The starting design was a nanobody with no settled position on its target: the calculation could not place it with confidence. The target was a Sphingomonas protein annotated as containing a short chain dehydrogenase-like proteobacteria domain.

Target sequence: MRLILSERDDIAACVRDARARLGTDDSLVVVIRESSDSLFAARARALIAPLAIEAAPLTRINAVLSHNGARAADVEAAISYLETALSTTGQIVEIR

Starting nanobody: QVQLVESGGGLVQAGASLRLSCAASGSSVGRPFALMGWYRQAPGKQRELVAAILIGAGNTNYADSVKGRFTISRDRAKNMVYLQMNSLKPEDTAVYYCNFRDLLSRDGEESWGQGTQVTVSS

Folding the sequences together gives this model.
Amino acid sequence: MRLILSERDDIAACVRDARARLGTDDSLVVVIRESSDSLFAARARALIAPLAIEAAPLTRINAVLSHNGARAADVEAAISYLETALSTTGQIVEIR
Amino acid sequence: QVQLVESGGGLVQAGASLRLSCAASGSSVGRPFALMGWYRQAPGKQRELVAAILIGAGNTNYADSVKGRFTISRDRAKNMVYLQMNSLKPEDTAVYYCNFRDLLSRDGEESWGQGTQVTVSS
Repeated sequence: MRLILSERDDIAACVRDARARLGTDDSLVVVIRESSDSLFAARARALIAPLAIEAAPLTRINAVLSHNGARAADVEAAISYLETALSTTGQIVEIR
Repeated sequence: QVQLVESGGGLVQAGASLRLSCAASGSSVGRPFALMGWYRQAPGKQRELVAAILIGAGNTNYADSVKGRFTISRDRAKNMVYLQMNSLKPEDTAVYYCNFRDLLSRDGEESWGQGTQVTVSS
């Protein structure tokens, strides 16, 4: 499952709500776009590891942070990798 | 530094097939986040993604306009990436460029091939 967040979202609440909808899926990739709100980006970076610990071992939670100017192909490749990387959780891949 | 050489372009009629090849050489091409792929540029248009593959993991991505017709693949032993182009249309006419990018490189390590022309006549 892919969860796209905006700067107005409560990150932890949205992630926990998405986990409740996963069904039999064991992977959640949080997609975070760079925003002018530096506090949102800092919170997003800080929350992925604790949320992944909370979800382990049943669910892997990883994130892609897409910086301004990042190519869609590069972002998609990172998301696709994290969706299939069975030993990877709590990681943030930053695409510039 | 990775160097890229494309081959396999040409002139074909609509409905035909072509296979593009990209040979990669240089330092390390086996990195887990090494992304290779094909972009194309028609006259007067911007360069656009066609297909990409993670060399290590094998994950693929395609532009919507080519899904079901084009297939990207790799030969890791030969450091080759291939684009099989089936059911070619005049709209596929472009210069096709091979691209390499290390997604984890903070220095933006990226390489482009010289381009190979594909022309599809009606």

All structures were modeled, so every binding effect described is a prediction rather than a measurement. Residues are numbered sequentially along each chain, not by an antibody scheme. Each mutant was made from, and compared with, the template, meaning the best design up to that point.

## Mutant 1

The nanobody was changed from G to Y at position 30 in CDR1 and from L to I at position 103 in CDR3. The predicted effect was strongly positive, and this mutant became the template. It now had a defined pose, with I103 packed against target D74 and A78 on a helix and I95 on a strand. Y30 made no lasting contact. Isoleucine branches closer to the backbone than leucine and may have fitted better between helix and strand, although the two changes were not tested separately.

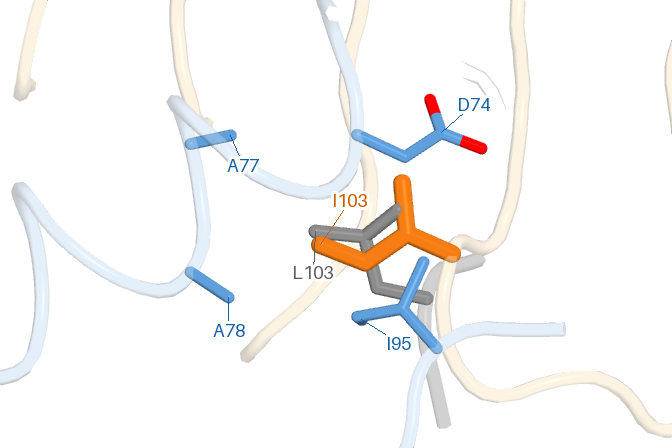
L to I at position 103 beside target D74, A77, A78 and I95, with the old side chain gray, the new one orange and target residues blue. Only one of the repeated predictions is pictured each time, with dashes for its possible hydrogen bonds; the discussion ignores those that don't recur across predictions.

## Mutant 2

Two CDR3 changes, L to F at position 104 and E to D at position 110, left the prediction essentially unchanged, and the template was kept. L104 had only grazed target V93, E94 and I95, whereas F104 packed on V93 and I95. The shorter D110 preserved the salt bridge to target R71, and binder I103 additionally reached target A77. The extra packing brought no net predicted gain.

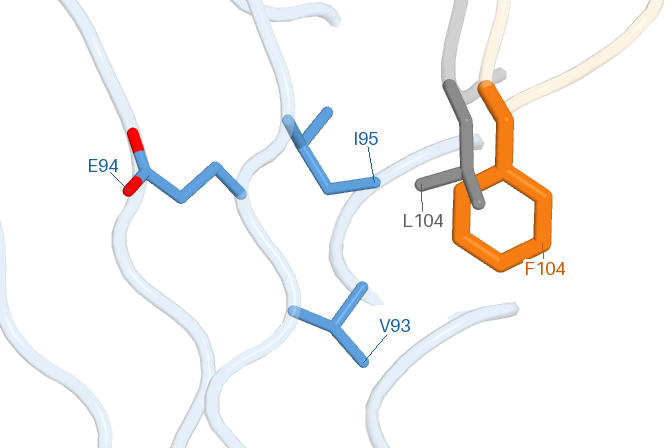
L to F at position 104 beside target V93, E94 and I95.

## Mutant 3

Changing F to W at position 33, I to Y at position 103 and L to F at position 104 was strongly disfavored by the calculation. No reliable pose remained. In the template, F33 of CDR1 lay against target Y81. Since F104 had been tolerated in mutant 2, the larger rings at 33 and 103 were the likelier causes.

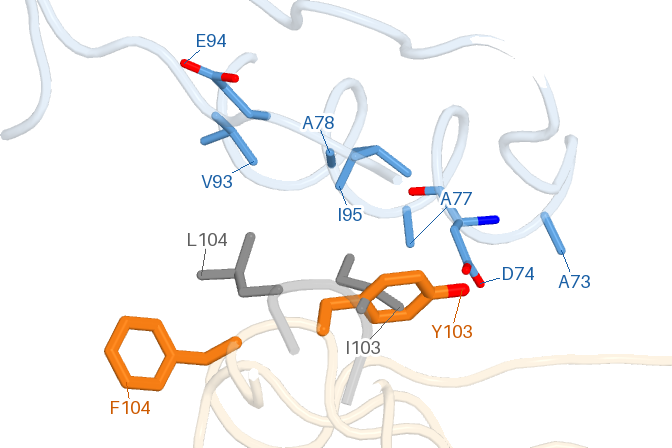
I to Y at position 103 and L to F at position 104, overlaid on the template's pose near target D74, A78, V93 and I95.

## Mutant 4

This mutant combined L to V at position 54, N to G at position 99 and R to D at position 101. The predicted effect was sharply negative, and the nanobody could no longer be placed confidently. L54 of CDR2 had packed on target A77, and N99 had brushed target R71. Binder R101 had lain against R71, despite their like charges, and formed a salt bridge with target D74. Aspartate would turn that attraction to D74 into repulsion, one plausible contributor among the three changes.

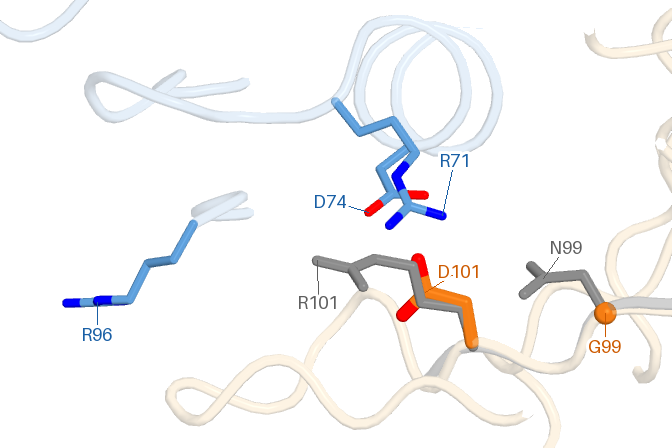
R to D at position 101 and N to G at position 99, overlaid on the template's pose near target R71, D74 and R96.

## Mutant 5

The calculation heavily disfavored L to Y at position 35, L to F at position 54 and N to D at position 59, and found no dependable pose. Both leucines had rested on target A77, where aromatic rings may have been too bulky. N59 of CDR2 had hydrogen-bonded to target S80, including its backbone, and to T84. Aspartate lacks the amide donor that a bond to a backbone carbonyl would need.

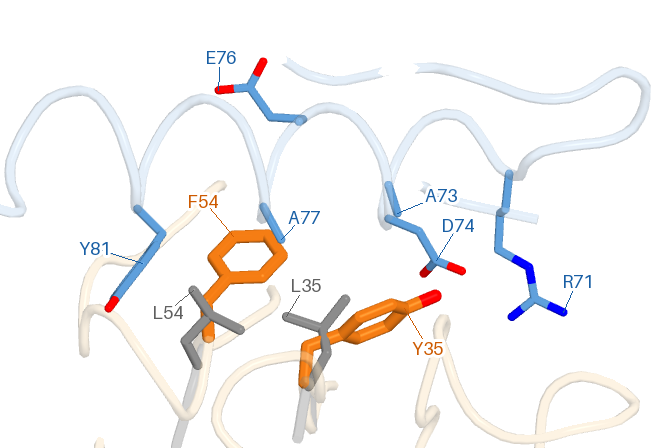
L to Y at position 35 and L to F at position 54, overlaid on the template's pose near target A73, A77 and Y81.

## Mutant 6

With N to Q at position 61 and I to T at position 103, the predicted effect was strongly negative. The binding position became uncertain. N61 of CDR2 had packed on target E76, and glutamine lengthened that side chain. Threonine kept isoleucine's branching but was smaller and polar, probably a poorer partner for target A78 and I95.

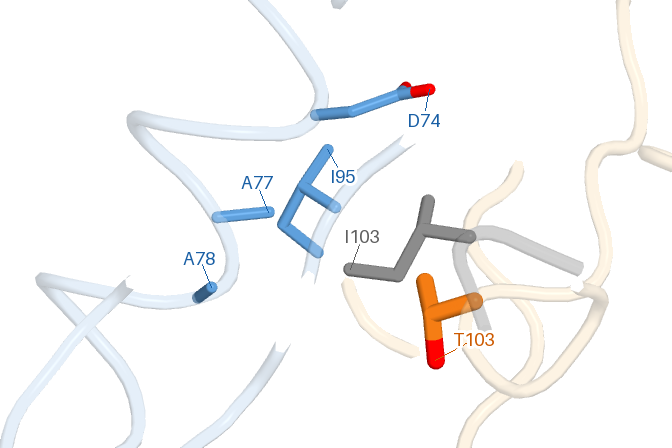
I to T at position 103, overlaid on the template's pose near target D74, A77, A78 and I95.

## Mutant 7

Replacing I with V at position 103 and L with F at position 104 was also strongly disfavored, leaving no trustworthy pose. Because mutant 2 had accommodated F104, suspicion fell on V103. Valine is just one methylene group smaller than isoleucine, which suggested that filling the space beside target D74, A78 and I95 depended on length as well as branching.

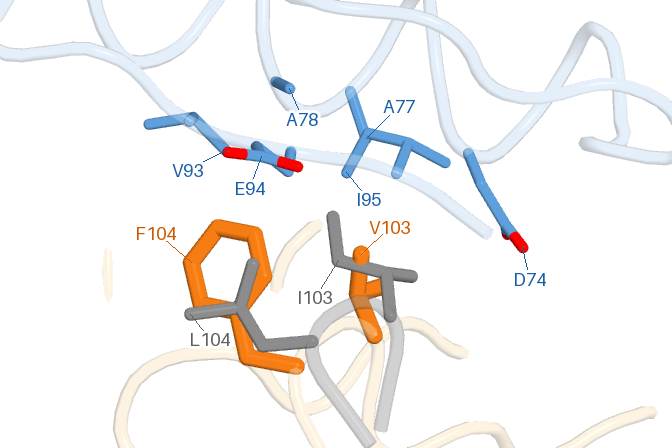
I to V at position 103 and L to F at position 104 beside target D74, A78, V93 and I95.

## Mutant 8

The changes L to F at position 35 and E to S at position 110 had a large negative predicted effect. The model no longer settled on a pose. F35 introduced a rigid ring where leucine had met target A77, and S110 could not form the salt bridge to target R71 that both glutamate and aspartate had made. Either change could have been responsible.

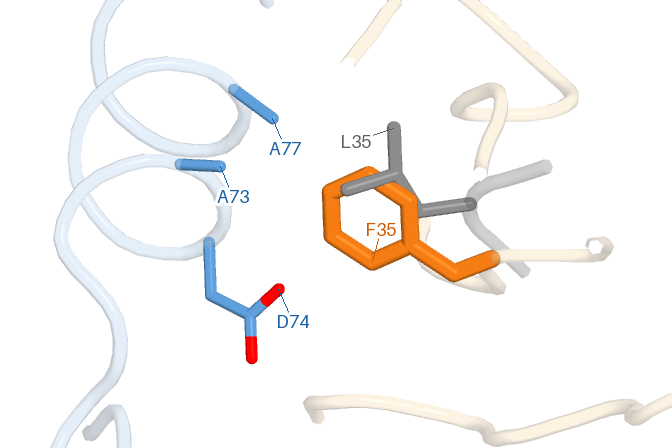
L to F at position 35 beside target A73, D74 and A77.

## Mutant 9

Here the changes were N to V at position 59, I to R at position 103 and L to H at position 104. The calculation strongly disfavored them and gave no reliable placement. Valine had no side-chain group for hydrogen bonding to target S80 or T84. Meanwhile, arginine and histidine put polar groups where aliphatic residues had faced target A78, V93 and I95. The chemistry thus appeared mismatched in both regions.

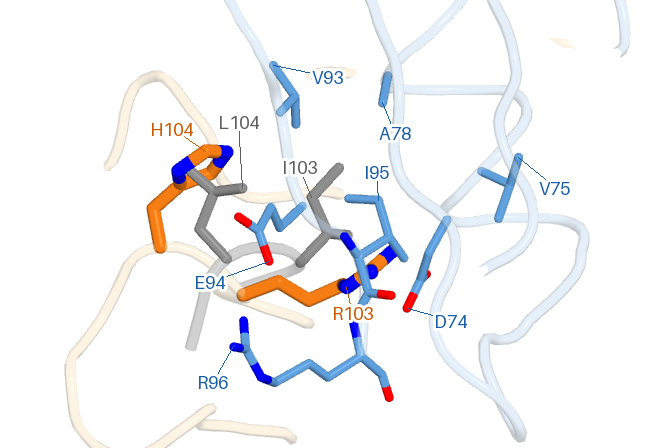
I to R at position 103 and L to H at position 104, overlaid on the template's pose near target D74, A78, V93 and I95.

## Mutant 10

For R to E at position 101, I to Y at position 103 and E to F at position 110, the predicted effect was negative. The nanobody adopted a different pose, with Y103 against target R43 and L47. Neither E101 nor F110 held a steady contact. Losing the salt bridges to target D74 and R71 may have helped release CDR3 from its former site.

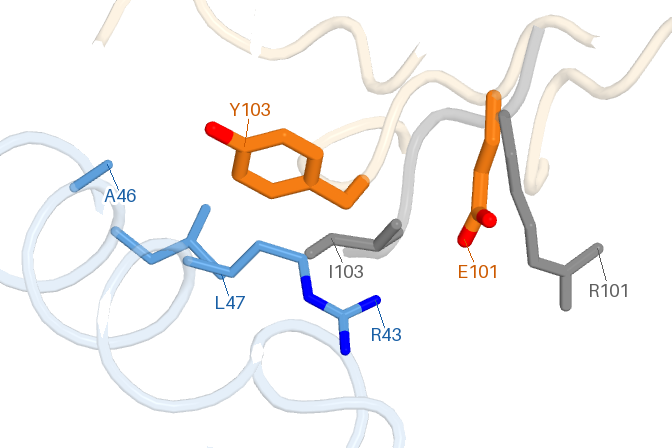
I to Y at position 103 and R to E at position 101, with the template overlaid on the mutant's pose near target R43, A46 and L47.

## Mutant 11

Changing L to I at position 54, A to I at position 57 and I to L at position 103 was markedly disfavored by the calculation. Confidence in the pose disappeared. The first change reshaped a contact with target A77, and the second added bulk where alanine had packed on target Y81. The third restored the leucine of the starting design, which had also lacked a defined pose. This was consistent with a preference for I103 but did not isolate it.

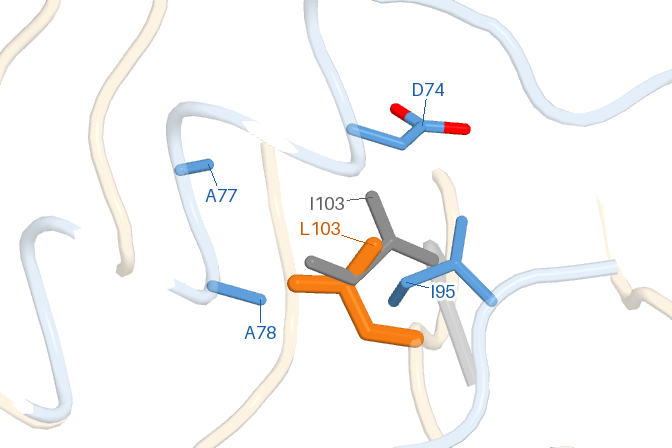
I to L at position 103 beside target D74, A77, A78 and I95.

## Mutant 12

The pair A to I at position 34 and R to P at position 106 was favored by the calculation, and this mutant became the template. Position 34 in CDR1 made no steady target contact in either form. R106 of CDR3 had sat close to target R96, another positive residue, while P106 touched it only lightly. Relief of repulsion, or a stiffer loop, could explain the gain, though I34 may also have contributed indirectly.

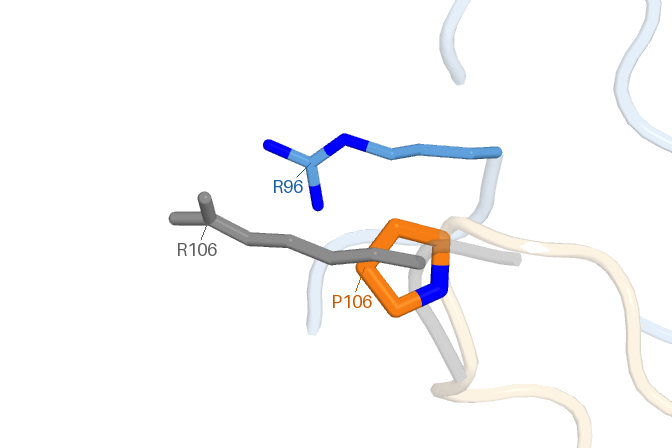
R to P at position 106 beside target R96.

## Mutant 13

Substituting H for N at position 61 and H for R at position 101 had a negative predicted effect. H61 still packed on target E76, and H101 still packed on target R71 and D74. However, the salt bridge to D74 gave way to a hydrogen bond. Histidine is mostly neutral, so it also removed the like-charge pairing with R71. That relief apparently did not offset the lost salt bridge, any cost of H61, or both.

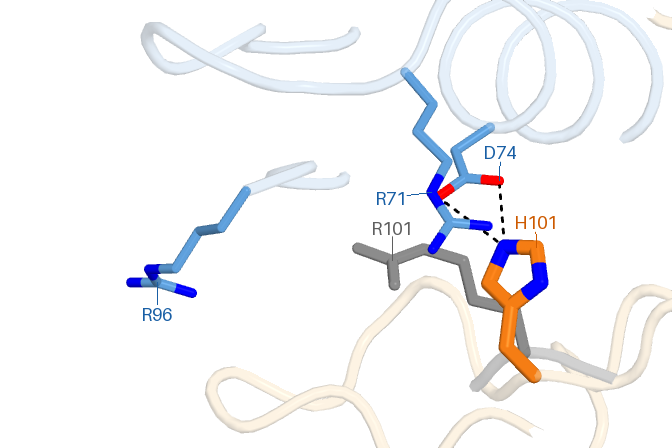
R to H at position 101 beside target R71, D74 and R96.

## Mutant 14

The predicted effect of L to V at position 35 with P to I at position 106 was strongly negative, and no clear pose survived. In this template, L35 covered target A73 and A77, which valine may have been too short to do. I106 also gave up proline's backbone constraint near target R96. Mutants with larger and smaller residues at 35 had now been disfavored, always alongside other changes.

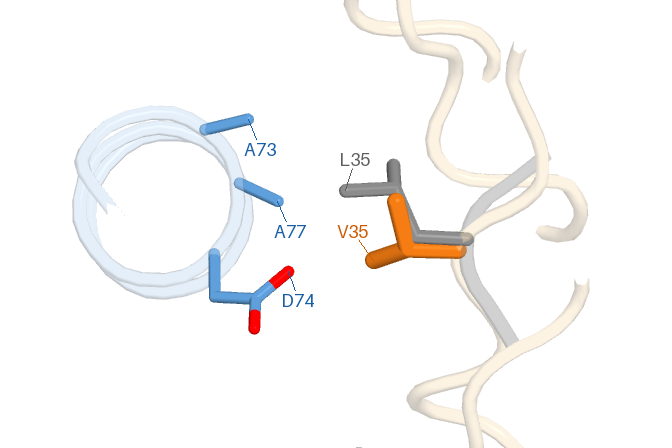
L to V at position 35 beside target A73, D74 and A77.

## Mutant 15

This mutant carried V to I at position 29 in CDR1, together with I to L at position 55 and G to R at position 56 in CDR2. The predicted effect was positive, and it became the template. None of these positions had a steady target contact before or after, so contacts did not explain the gain. An influence on loop shape was possible.

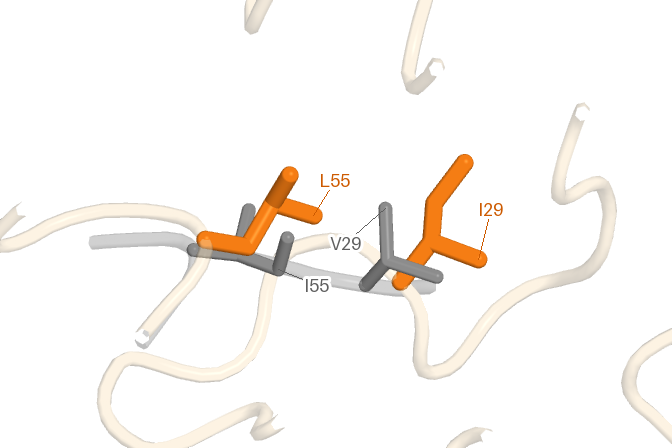
V to I at position 29 and I to L at position 55, with no target residue near enough to be drawn.

## Mutant 16

The calculation strongly disfavored L to M at position 54, I to E at position 103 and E to D at position 110. The pose became unreliable. I103 had packed on target D74 and I95, so glutamate would bring a negative charge next to an acid and a hydrophobic residue. That seemed the likeliest cause, since D110 had been tolerated earlier, although the more flexible M54 at target A77 could not be excluded.

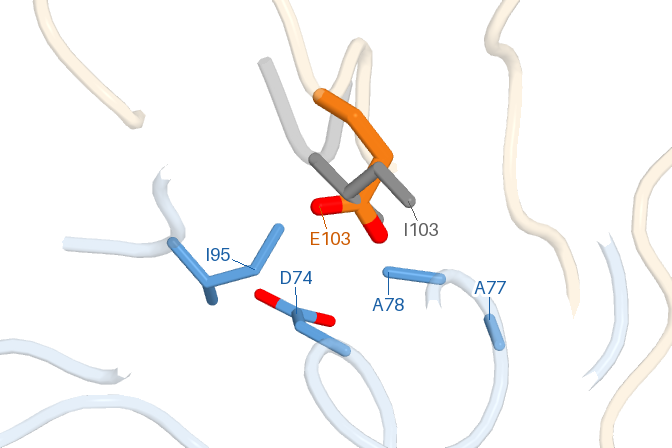
I to E at position 103, overlaid on the template's pose near target D74, A77, A78 and I95.

## Mutant 17

Together, L to F at position 35, R to K at position 101 and I to A at position 103 had a strongly negative predicted effect. The nanobody again lacked a dependable placement. F35 enlarged the residue facing target A73 and A77, while A103 removed most of the side chain that had reached target I95. Lysine retained a positive charge for target D74, but that alone did not preserve the pose.

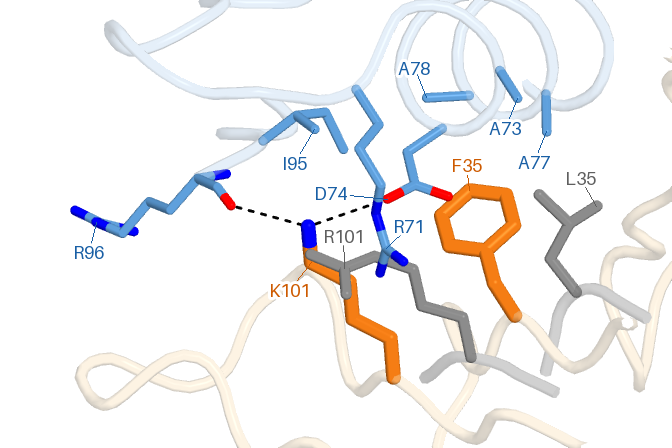
L to F at position 35 and R to K at position 101 beside target R71, A73, D74 and A77.

## Mutant 18

Changing N to H at both positions 59 and 61 was strongly disfavored by the calculation, and the template was kept. Most contacts nevertheless persisted. H59 hydrogen-bonded to target T84 and the backbone of S80, losing the bond to the S80 side chain, and packed on both residues. H61 packed on target A73 as well as E76. These modest differences did not readily account for so large an effect.

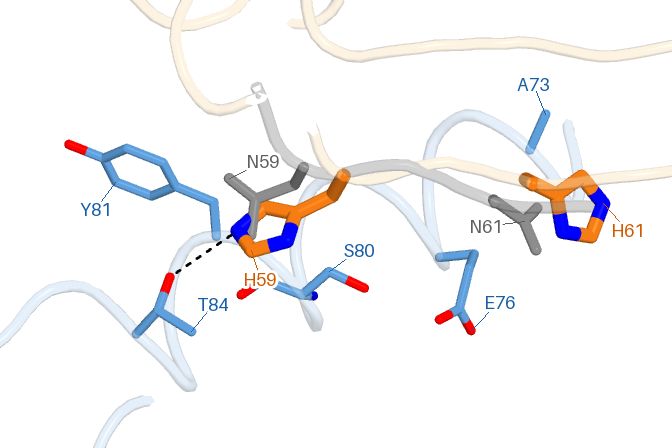
N to H at positions 59 and 61 beside target A73, E76, S80 and T84.

## The resulting design

Mutant 15 was the best design overall. It carried I29, Y30, I34, L55, R56, I103 and P106 in place of the starting residues. The calculation favored it greatly over the start, though its interface was modeled with only moderate confidence.

Final nanobody: QVQLVESGGGLVQAGASLRLSCAASGSSIYRPFILMGWYRQAPGKQRELVAAILLRAGNTNYADSVKGRFTISRDRAKNMVYLQMNSLKPEDTAVYYCNFRDILSPDGEESWGQGTQVTVSS

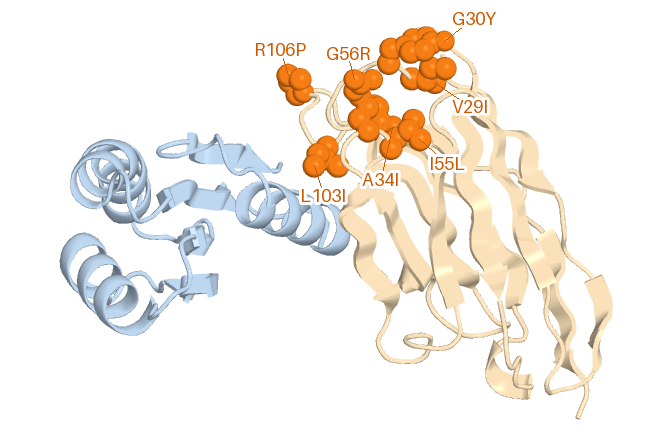
The whole final complex, with the target pale blue, the binder pale orange and side chains that differ from the start as orange spheres.

## What the target wanted

The predictions favored a binder that covered the target helix from A73 to T84 with closely fitted side chains. Binder L35 and L54 met target A77, while L35 and framework L49 met A73. Binder F33 and the small A57 packed on target Y81, and I103 spanned target D74 and I95. Among polar contacts, binder N59 hydrogen-bonded to target S80 and T84, and N61 lay against E76. In CDR3, R101 paired with target D74, N99 hydrogen-bonded to target R71, and E110 formed a salt bridge with R71 that aspartate could also make.

The calculations argued against replacing isoleucine at 103, resizing the leucines at 35 and 54, exchanging the asparagines at 59 and 61, or removing the charges at 101 and 110. They also leaned against a positive residue near target R96. Because every mutant combined changes, these preferences were inferences. Position 104 accepted leucine or phenylalanine, and the later predicted gains came from changes at the rim or away from the interface that left its central residues intact.